Engineer: The target is orotidine 5'-phosphate decarboxylase from Latilactobacillus sakei subsp. sakei: MTNPVIIALDFPNWQKTDQFLQQFPKDEALFVKIGMELFYQEGPQLIKTLKARDYRIFLDLKLYDIPNTVQSAMTVIGQLGVDYTTIHAAGGQTMLQAGAAGLKAGAKQANVKPAKLLAITQLTSTNEAQMQQEQLVSVSLPESVAHYAQLAQQSDCDGVICSAQEITTIKSKTATDFLCVTPGIRPATSQNNDQKRAVTPLEAAQMHSNGIVVGRPITQASDPYQAYQAIKSEWESFK

The starting design is a 64-residue minibinder: GSSSSDDDEDDEEFDAEMERKFKEHLERYRASSGGADADDEENWAKLWAILFAKARAWRKYRNS

The two are predicted to dock like this:
């Protein structure tokens, strides 16, 4: 089982995205993340183009709506044949199960492999005080995150998006094959002094993350392929 | 003109662009899916409604 390094393609359009991807060897099979803004701009053609390059795709749309709407939307996403996609755990069991069902139905209709469904627990921008005061959640942040992970697993999700610091707690309360995919990973050489220190690829591996998402340390590097190779090597250095 | 008049014209232009993108992306989705047409448009419309609401809110944030 290969735990991926996922490159966040935070570009405004296909032209910028393609210019970036041209800096990688043609035969390098990448795993890339597409957010709402790029997908909104480029639509299904972007997915078709990336699949034709044999890339794996994380379509990160974070769906949150009434269950019937999420089921319909996930049917489309399932038909696109992406590898990972996201849903908000806060939507509750009925919405999560509807999303999982739609995703599987769409994949079956298109005769493709169904995507892994990853739940958002708490956004990384939310600290404990904000969660307790603004969401009226009376438990600690780690307890809330663990509860959402358990709810997601019980609701047909395949894993969660979580910070590295949350992995141990989540894995202690979920099945062995439940995925923890970790965004916001930066190597030591690209840490931002004005921001909270981000977890490195090695640290994420030591915490048993099932995949890391890396953005600007690769997309803004002078040599993106070399930056990607260094990050992948560091990530894979822990057995 | 006034800034409120300019804002209304920008909103109409944004909404018109959104409708064009909806139709364009729907046609490309149908072409790539190889699937039946039965519920495809309704399902796409549900996904697009989610995306449209997010894009409209984000545009107002960016322009503020």
């Amino acid at each position: 089982m290969t735990n991926p390094v996922i490159i966040a393609l935070d570009f405004p359009n296909w032209q910028k995205t393609d210019q970036f991807l041209q800096q990688f060897p043609k035969d390098e099979a990448l795993f890339v993340k597409i957010g709402m803004e790029l997908f909104y701009q480029e639509g299904p053609q972007l997915i078709k183009t990336l699949k034709a390059r044999d890339y794996r795709i994380f379509l990160d749309l974070k769906l949150y709506d009434i269950p019937n709407t999420v089921q319909s939307a996930m049917t489309v996403i399932g038909q696109l044949g992406v590898d990972y996609t996201t849903i908000h755990a806060a939507g509750g069991q009925t919405m999560l199960q509807a999303g999982a069902a739609g995703l599987k139905a769409g994949a079956k209709q298109a005769n493709v492999k169904p995507a892994k469904l990853l739940a958002i627990t708490q956004l990384t921008s939310t600290n404990e005080a904000q969660m307790q005061q603004e969401q009226l959640v009376s438990v600690s942040l780690p307890e809330s995150v663990a509860h959402y992970a358990q709810l997601a697993q019980q609701s047909d999700c395949d894993g969660v998006i979580c910070s590295a610091q949350e992995i141990t707690t989540i894995k202690s309360k979920t099945a062995t094959d439940f995925l923890c995919v970790t965004p916001g990973i930066r190597p030591a050489t690209s840490q931002n002094n004005d921001q909270k220190r981000a977890v490195t690829p090695l640290e994420a591996a030591q915490m048993h993350s099932n995949g890391i998402v890396v953005g600007r340390p690769i997309t803004q590097a002078s040599d993106p392929y070399q930056a990607y190779q260094a990050i992948k090597s560091e990530w894979e250095s822990f057995k | 003109g006034s800034s409120s008049s300019d804002d209304d014209e920008d909103d109409e232009e944004f909404d018109a662009e959104m409708e064009r993108k909806f139709k364009e992306h729907l046609e490309r989705y149908r072409a790539s899916s190889g699937g039946a047409d039965a519920d495809d448009e309704e399902n796409w419309a549900k996904l697009w409604a989610i995306l449209f609401a997010k894009a409209r809110a984000w545009r107002k944030y960016r322009n503020s």

Where do they meet?

Analyst: The binder's first helix lies along target Tyr40 through Pro44. Its second covers a hydrophobic target patch including Met36, Phe39, Leu61, Leu63, Val76 and Ile77, bordered by polar Thr69 and Ser72. All structures and outcomes here are computed predictions, so experiments might show something different.

Engineer: In the second helix, Ile50 touches target Leu63 and Thr69, while Lys54 touches target Met36 and hydrogen-bonds to the Leu61 and Lys62 backbone. Do Ile50Val and Lys54Tyr make the binder stickier?

Analyst: No, it is predicted to be far less sticky, with no reliable placement on the target. Valine may underfill its space or tyrosine may crowd its own, but the trial cannot separate them. The starting design remains the current lead.

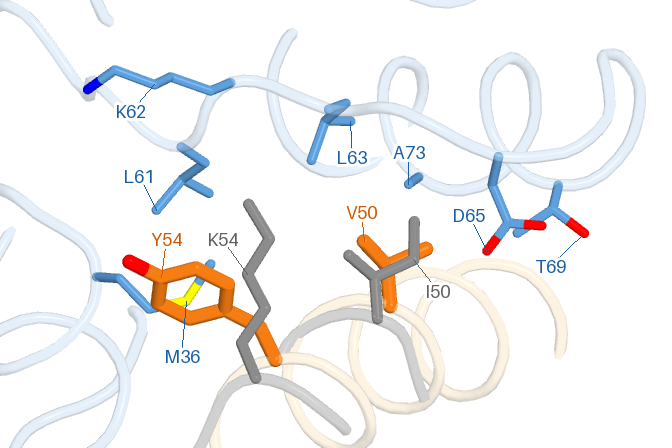
Ile50Val and Lys54Tyr, old side chains gray and new ones orange, with target residues including Met36, Leu63 and Thr69 in blue. Dashes in these pictures mark polar contacts in a single prediction; some don't hold up in repeat predictions, and the text doesn't count them.

Engineer: In the first helix, His25 hydrogen-bonds to the backbone of target Tyr40 and Gln41 and rests on Glu42 through Pro44. Binder Arg28 grazes target Gln45. In what direction, if any, would His25Asn with Arg28Ser move binding?

Analyst: Predicted binding stays about level, so neither is kept. Asn25 retains only target Pro44, while Ser28 bonds to the target's Gln45 backbone, perhaps compensating.

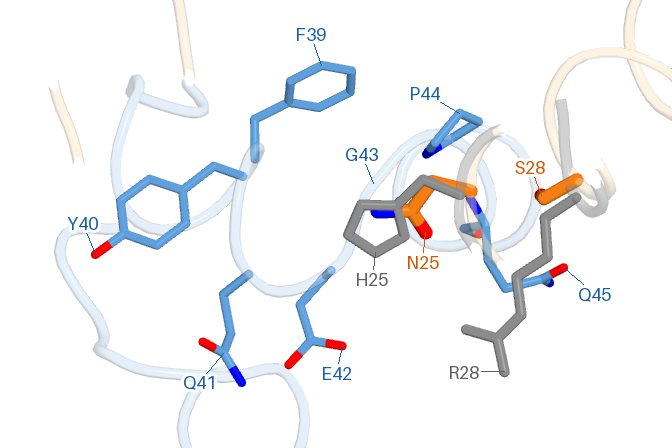
His25Asn and Arg28Ser beside target Tyr40, Pro44 and Gln45.

Engineer: If Lys54Arg replaced the lysine against target Met36, Leu61 and Lys62, would the complex be more or less stable?

Analyst: About equally stable in the prediction, and lysine stays. Arginine makes the same contacts, probably because it too is a long, positive hydrogen-bond donor.

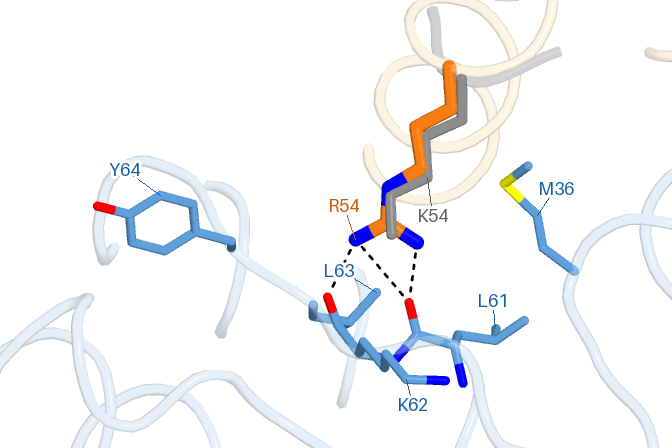
Lys54Arg beside target Met36, Leu61 and Lys62.

Engineer: Ser33, late in the first helix, has no lasting target contact. Predict the consequence of Ser33Leu for engagement.

Analyst: Much stronger engagement is predicted, and this becomes the current lead. Leu33 rests against target Gln79, probably extending the interface by covering the carbon portion of that polar side chain.

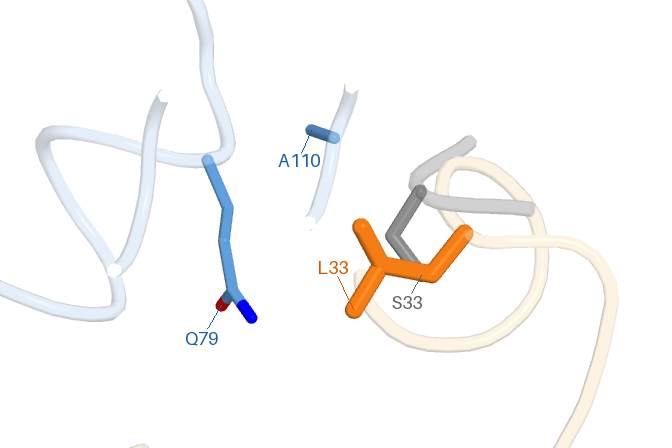
Ser33Leu beside target Gln79 and Ala110.

Engineer: Trp48, in the second helix, leans on target Tyr40. Does Trp48Met make the binder stickier?

Analyst: No, far less sticky in the model. Methionine only brushes Tyr40, and although binder Phe22 gains contacts there, they apparently cannot replace tryptophan's broad aromatic face.

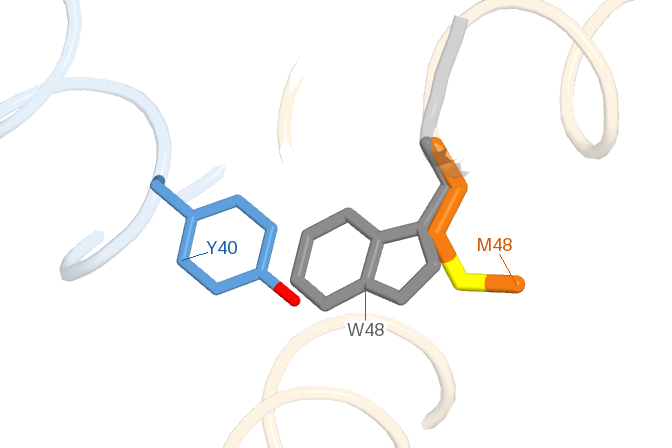
Trp48Met beside target Tyr40.

Engineer: Asn43, early in that helix, touches and hydrogen-bonds to target Ser72. Which way would Asn43Leu move binding?

Analyst: Slightly downward, as computed. Leucine touches target Ser72 and Thr75, but its side chain cannot hydrogen-bond, so the added packing may only partly repay the loss.

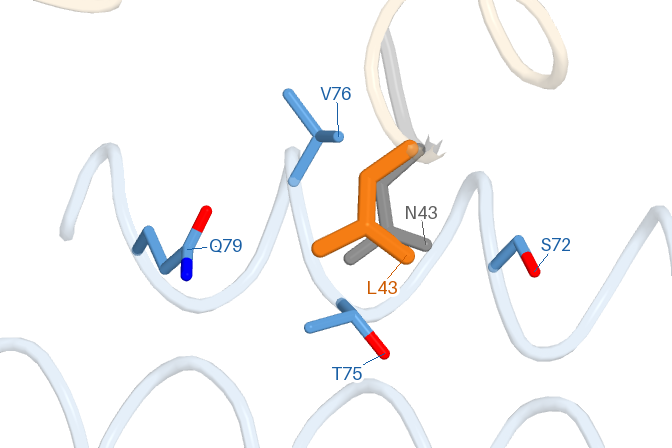
Asn43Leu beside target Ser72 and Thr75.

Engineer: Binder His25 contacts target Tyr40 through Pro44, and binder Trp44 touches target Phe39, Pro44 and Val76. With His25Asn and Trp44Phe, is the complex more or less stable?

Analyst: Less stable, by prediction. Asn25 loses both backbone bonds, and the smaller Phe44 no longer reaches target Phe39. Either loss could be responsible.

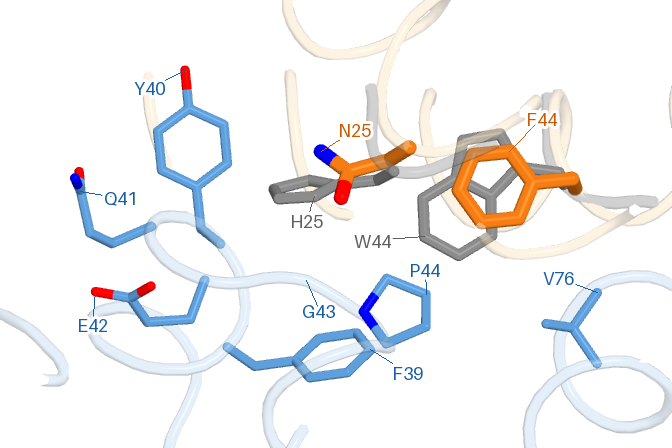
His25Asn and Trp44Phe beside target Phe39, Pro44 and Val76.

Engineer: Back at the asparagine bonded to target Ser72, predict the consequence of Asn43Gln.

Analyst: Much weaker engagement is expected. Glutamine touches target Ser72 and Thr75 without the hydrogen bond. Its extra carbon may leave the amide poorly paired, a cost leucine would not pay.

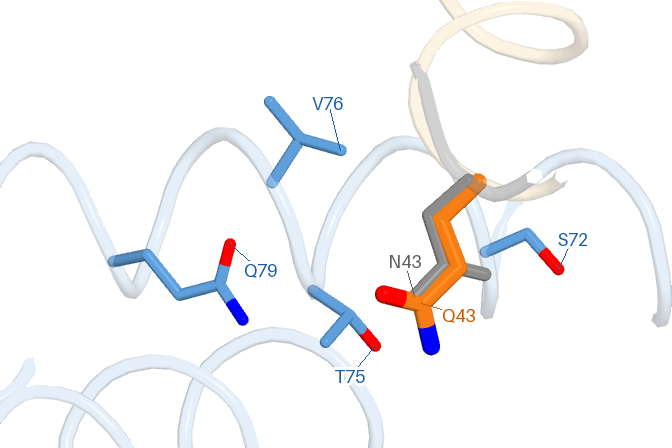
Asn43Gln beside target Ser72 and Thr75.

Engineer: Binder Ala55 touches target Tyr40, while binder His25 bonds to that residue's backbone and Asn43 to target Ser72. Do His25Asn, Asn43His and Ala55Tyr make it stickier?

Analyst: No, it is modelled as less sticky. Asn25 keeps both backbone bonds and Tyr55 spreads over target Met36, Glu37 and Tyr40, but His43 lacks the Ser72 bond. That loss may matter, though no substitution is isolated.

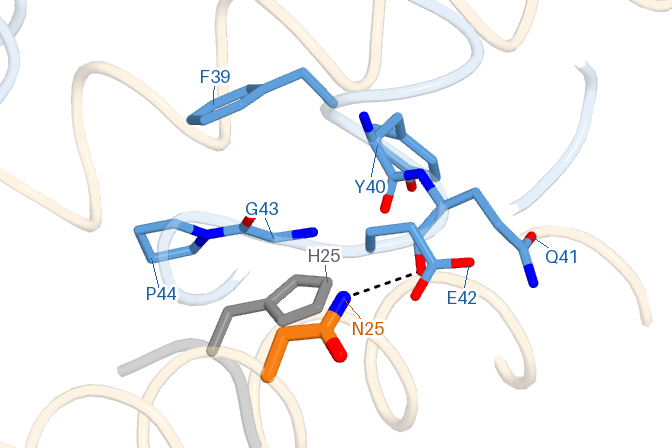
His25Asn beside target Tyr40, Gln41 and Gly43.

Engineer: Where would His25Gln alone move binding, replacing the ring that lies along target Tyr40 through Pro44?

Analyst: Sharply downward in the prediction. Gln25 keeps only the bond to the target's Gln41 backbone, and binder Tyr29 loses contacts too. A flexible side chain may fit this surface less well than a compact one.

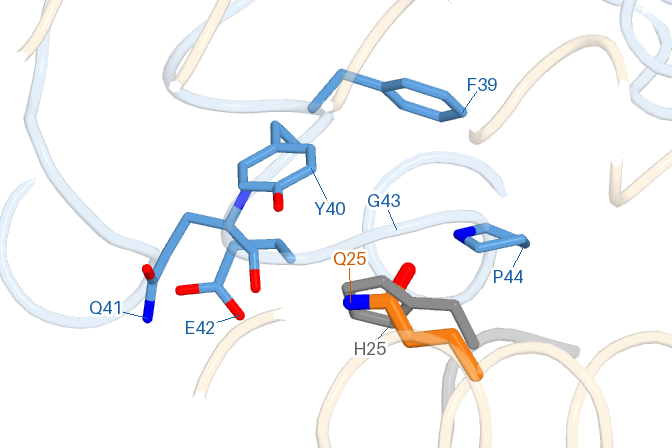
His25Gln beside target Tyr40, Gln41 and Pro44.

Engineer: Binder Lys21 bonds to target Gln41, Ile50 touches target Leu63, Asp65 and Thr69, and Trp58 grazes target Glu37. Would Lys21Asn, Ile50Lys and Trp58Arg leave the complex more or less stable?

Analyst: Far less stable, as computed, with no dependable binding arrangement. Burying a charge beside target Leu63 is a plausible cause, but the other substitutions could contribute.

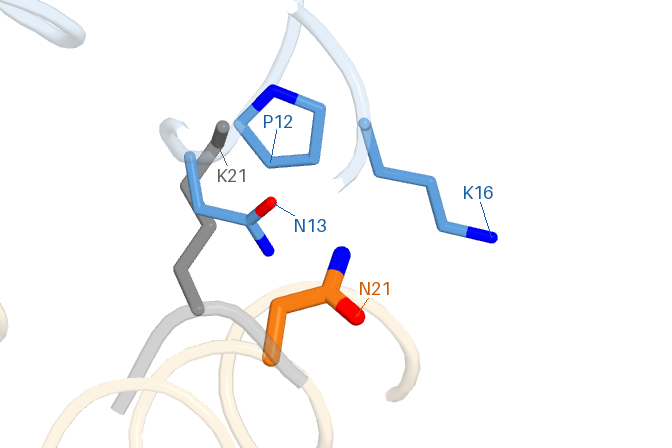
Lys21Asn, with the old binder overlaid on the new pose, near target Pro12, Asn13 and Lys16.

Engineer: Predict engagement with His25Asn, Glu42Asp and Trp58Arg. The histidine lies along target Tyr40 through Pro44, the tryptophan skims target Glu37, and the binder's own Glu42 has no regular partner on the target.

Analyst: Weaker engagement is predicted. Arg58 forms a salt bridge with target Glu37, Asp42 stays unengaged, and Asn25 lacks the backbone bonds. A charge pair competing with water may be too little compensation.

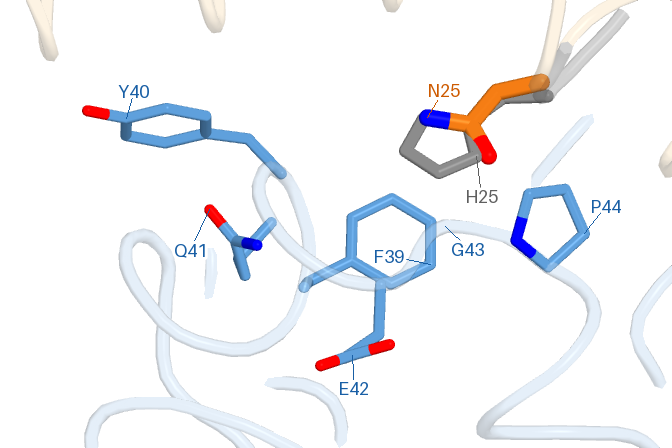
His25Asn beside target Gly43 and Pro44.

Engineer: Binder Glu17 makes no lasting contact, Arg28 now rests on target Gln45, and Lys54 on target Met36. Do Glu17Arg, Arg28Ala and Lys54Met make it stickier?

Analyst: Yes, it is predicted to be stickier, and all three join Leu33 in the current lead. Their contacts are faint: Arg17 with target Tyr40 and Gln41, Ala28 with target Pro44 and Gln45, and Met54 with target Met36, Leu61 and Lys62. Methionine may suit those largely hydrophobic neighbors, but the contacts don't explain the gain.

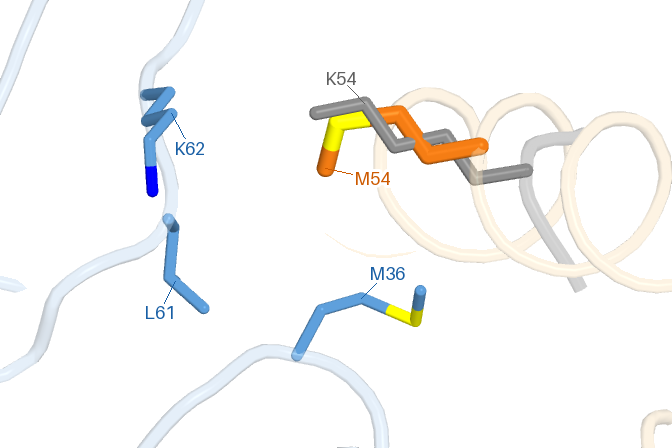
Lys54Met beside target Met36, Leu61 and Lys62.

Engineer: Arg17 brushes target Tyr40 and Gln41, and Leu33 covers target Gln79. In what direction would Arg17Glu with Leu33Asn move binding?

Analyst: Far downward in the model. Glu17 loses touch, while Asn33 bonds to the target's Gln79 backbone and reaches its Ala110. Given the Ser33Leu result, losing leucine is the likelier cause, though both may count.

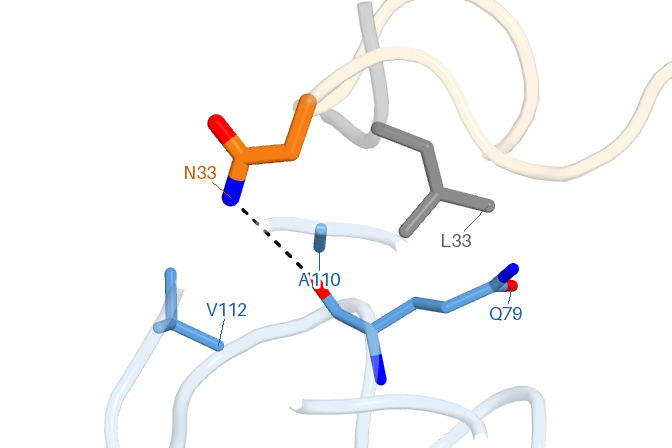
Leu33Asn, with the old binder overlaid on the new pose, near target Gln79, Ala110 and Val112.

Engineer: Binder Glu12 and Asn63 have no consistent target contact. With Glu12Arg and Asn63Lys, is the complex more or less stable?

Analyst: About equally stable by prediction, probably because both positions remain outside the interface. Neither substitution is carried forward.

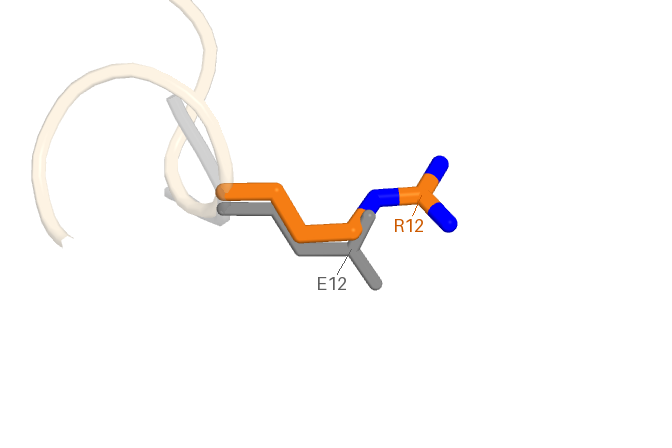
Glu12Arg, with no target residue close enough to draw.

Engineer: Binder Arg17 grazes target Tyr40 and Gln41, Leu47 sits on target Ala73, Val76 and Ile77, and Ala55 on target Met36 and Tyr40. Predict the consequence of Arg17Asn, Leu47Ile and Ala55Leu for engagement.

Analyst: Far weaker engagement is expected, with no trustworthy placement on the target. Isoleucine's different branching at 47 or leucine's bulk at 55 might spoil a close fit, but the cause is unresolved.

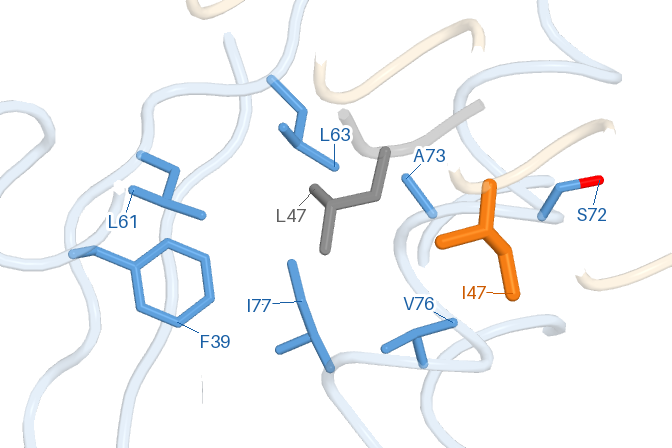
Leu47Ile beside target Ala73, Val76 and Ile77.

Engineer: Lys46, in the second helix, lies across target Thr69 and Ser72. Does Lys46Thr make the binder stickier?

Analyst: No, it is less sticky in the prediction, so Lys46 stays. Threonine keeps both partners, but binder Asn43 loses its bond to target Ser72. A short, branched residue less suited to helices may disturb the local geometry.

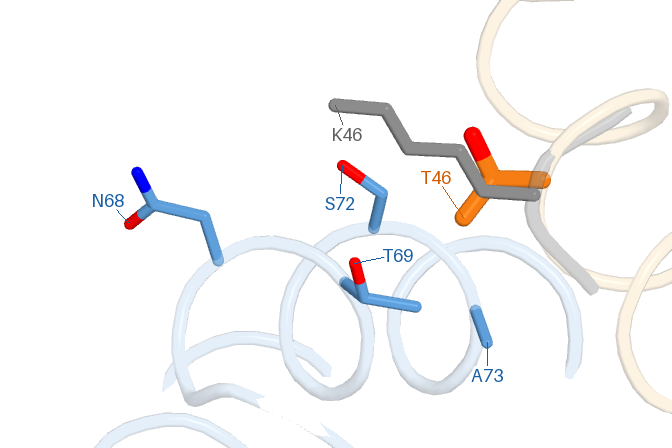
Lys46Thr beside target Thr69 and Ser72.

Engineer: Lys21 touches target Gln41 and bonds to its backbone, while His25 contacts target Tyr40 through Pro44. Which way would Lys21Leu with His25Asn move binding?

Analyst: Upward, as computed, and both enter the current lead. Leu21 covers target Tyr40 and Gln41, while Asn25 keeps the Tyr40 backbone bond and the Pro44 contact. Earlier combinations containing His25Asn bring no gain, which suggests leucine's hydrophobic packing helps, but neither substitution is tested alone.

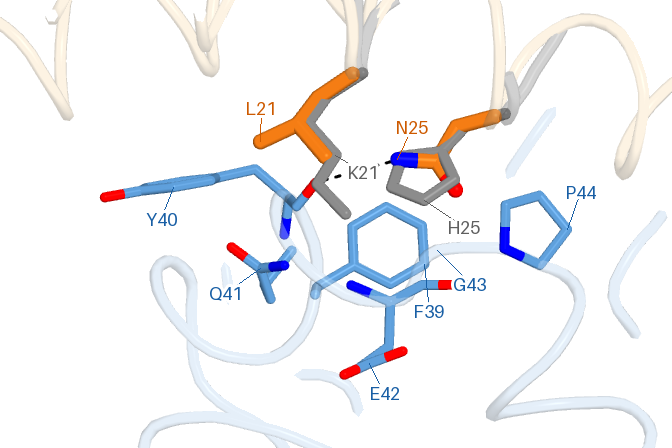
Lys21Leu and His25Asn beside target Tyr40, Gln41 and Pro44.

Engineer: Leu21 covers target Tyr40 and Gln41, binder Ala31 has no lasting contact, and Met54 touches target Met36. With Leu21Ile, Ala31Glu and Met54Arg, is the complex more or less stable?

Analyst: Less stable in the model. Ile21 loses target Gln41, Glu31 stays unengaged, and Arg54 adds a bond to the target's Leu61 backbone. Poorer packing at position 21 or the restored charge at 54 may outweigh that bond.

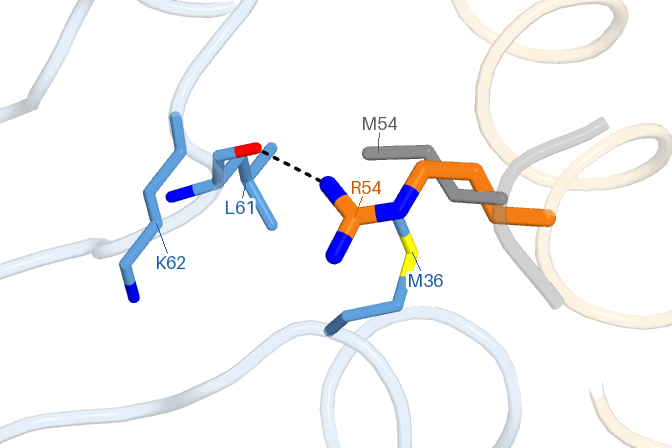
Met54Arg beside target Met36, Leu61 and Lys62.

Engineer: Which design is best overall?

Analyst: The one carrying Glu17Arg, Lys21Leu, His25Asn, Arg28Ala, Ser33Leu and Lys54Met, predicted to bind far better than the start: GSSSSDDDEDDEEFDARMERLFKENLEAYRASLGGADADDEENWAKLWAILFAMARAWRKYRNS

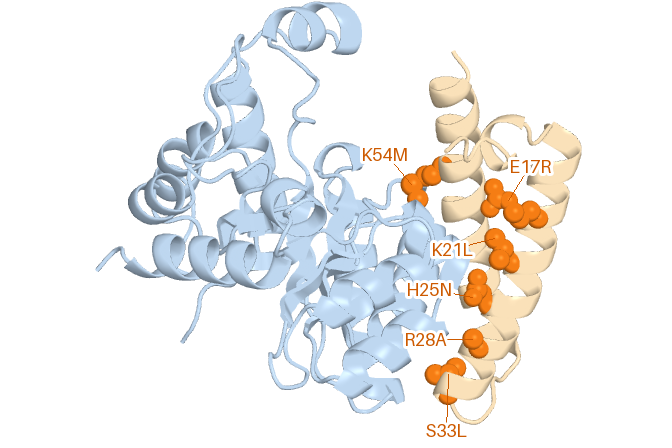
The final complex, target pale blue and binder pale orange, with side chains that differ from the start as orange spheres.

Engineer: What does this target want from a binder?

Analyst: The predictions favor a hydrophobic second-helix face, with Trp44, Leu47, Ile50 and Leu51 covering the target's nonpolar patch, and a large aromatic at 48 against target Tyr40. Beside target Ser72, they favor a short hydrogen-bonding asparagine at 43, and lysine over threonine at 46. Leucine at 33, against target Gln79, is the clearest single gain. Nonpolar Leu21 and Met54 and compact, polar Asn25 are supported only in combinations.

They disfavor glutamine at 25 or 43, methionine at 48, and the combinations that alter Leu47 or Ile50. An added hydrogen bond or salt bridge does not reliably improve predicted binding when the existing fit is disturbed.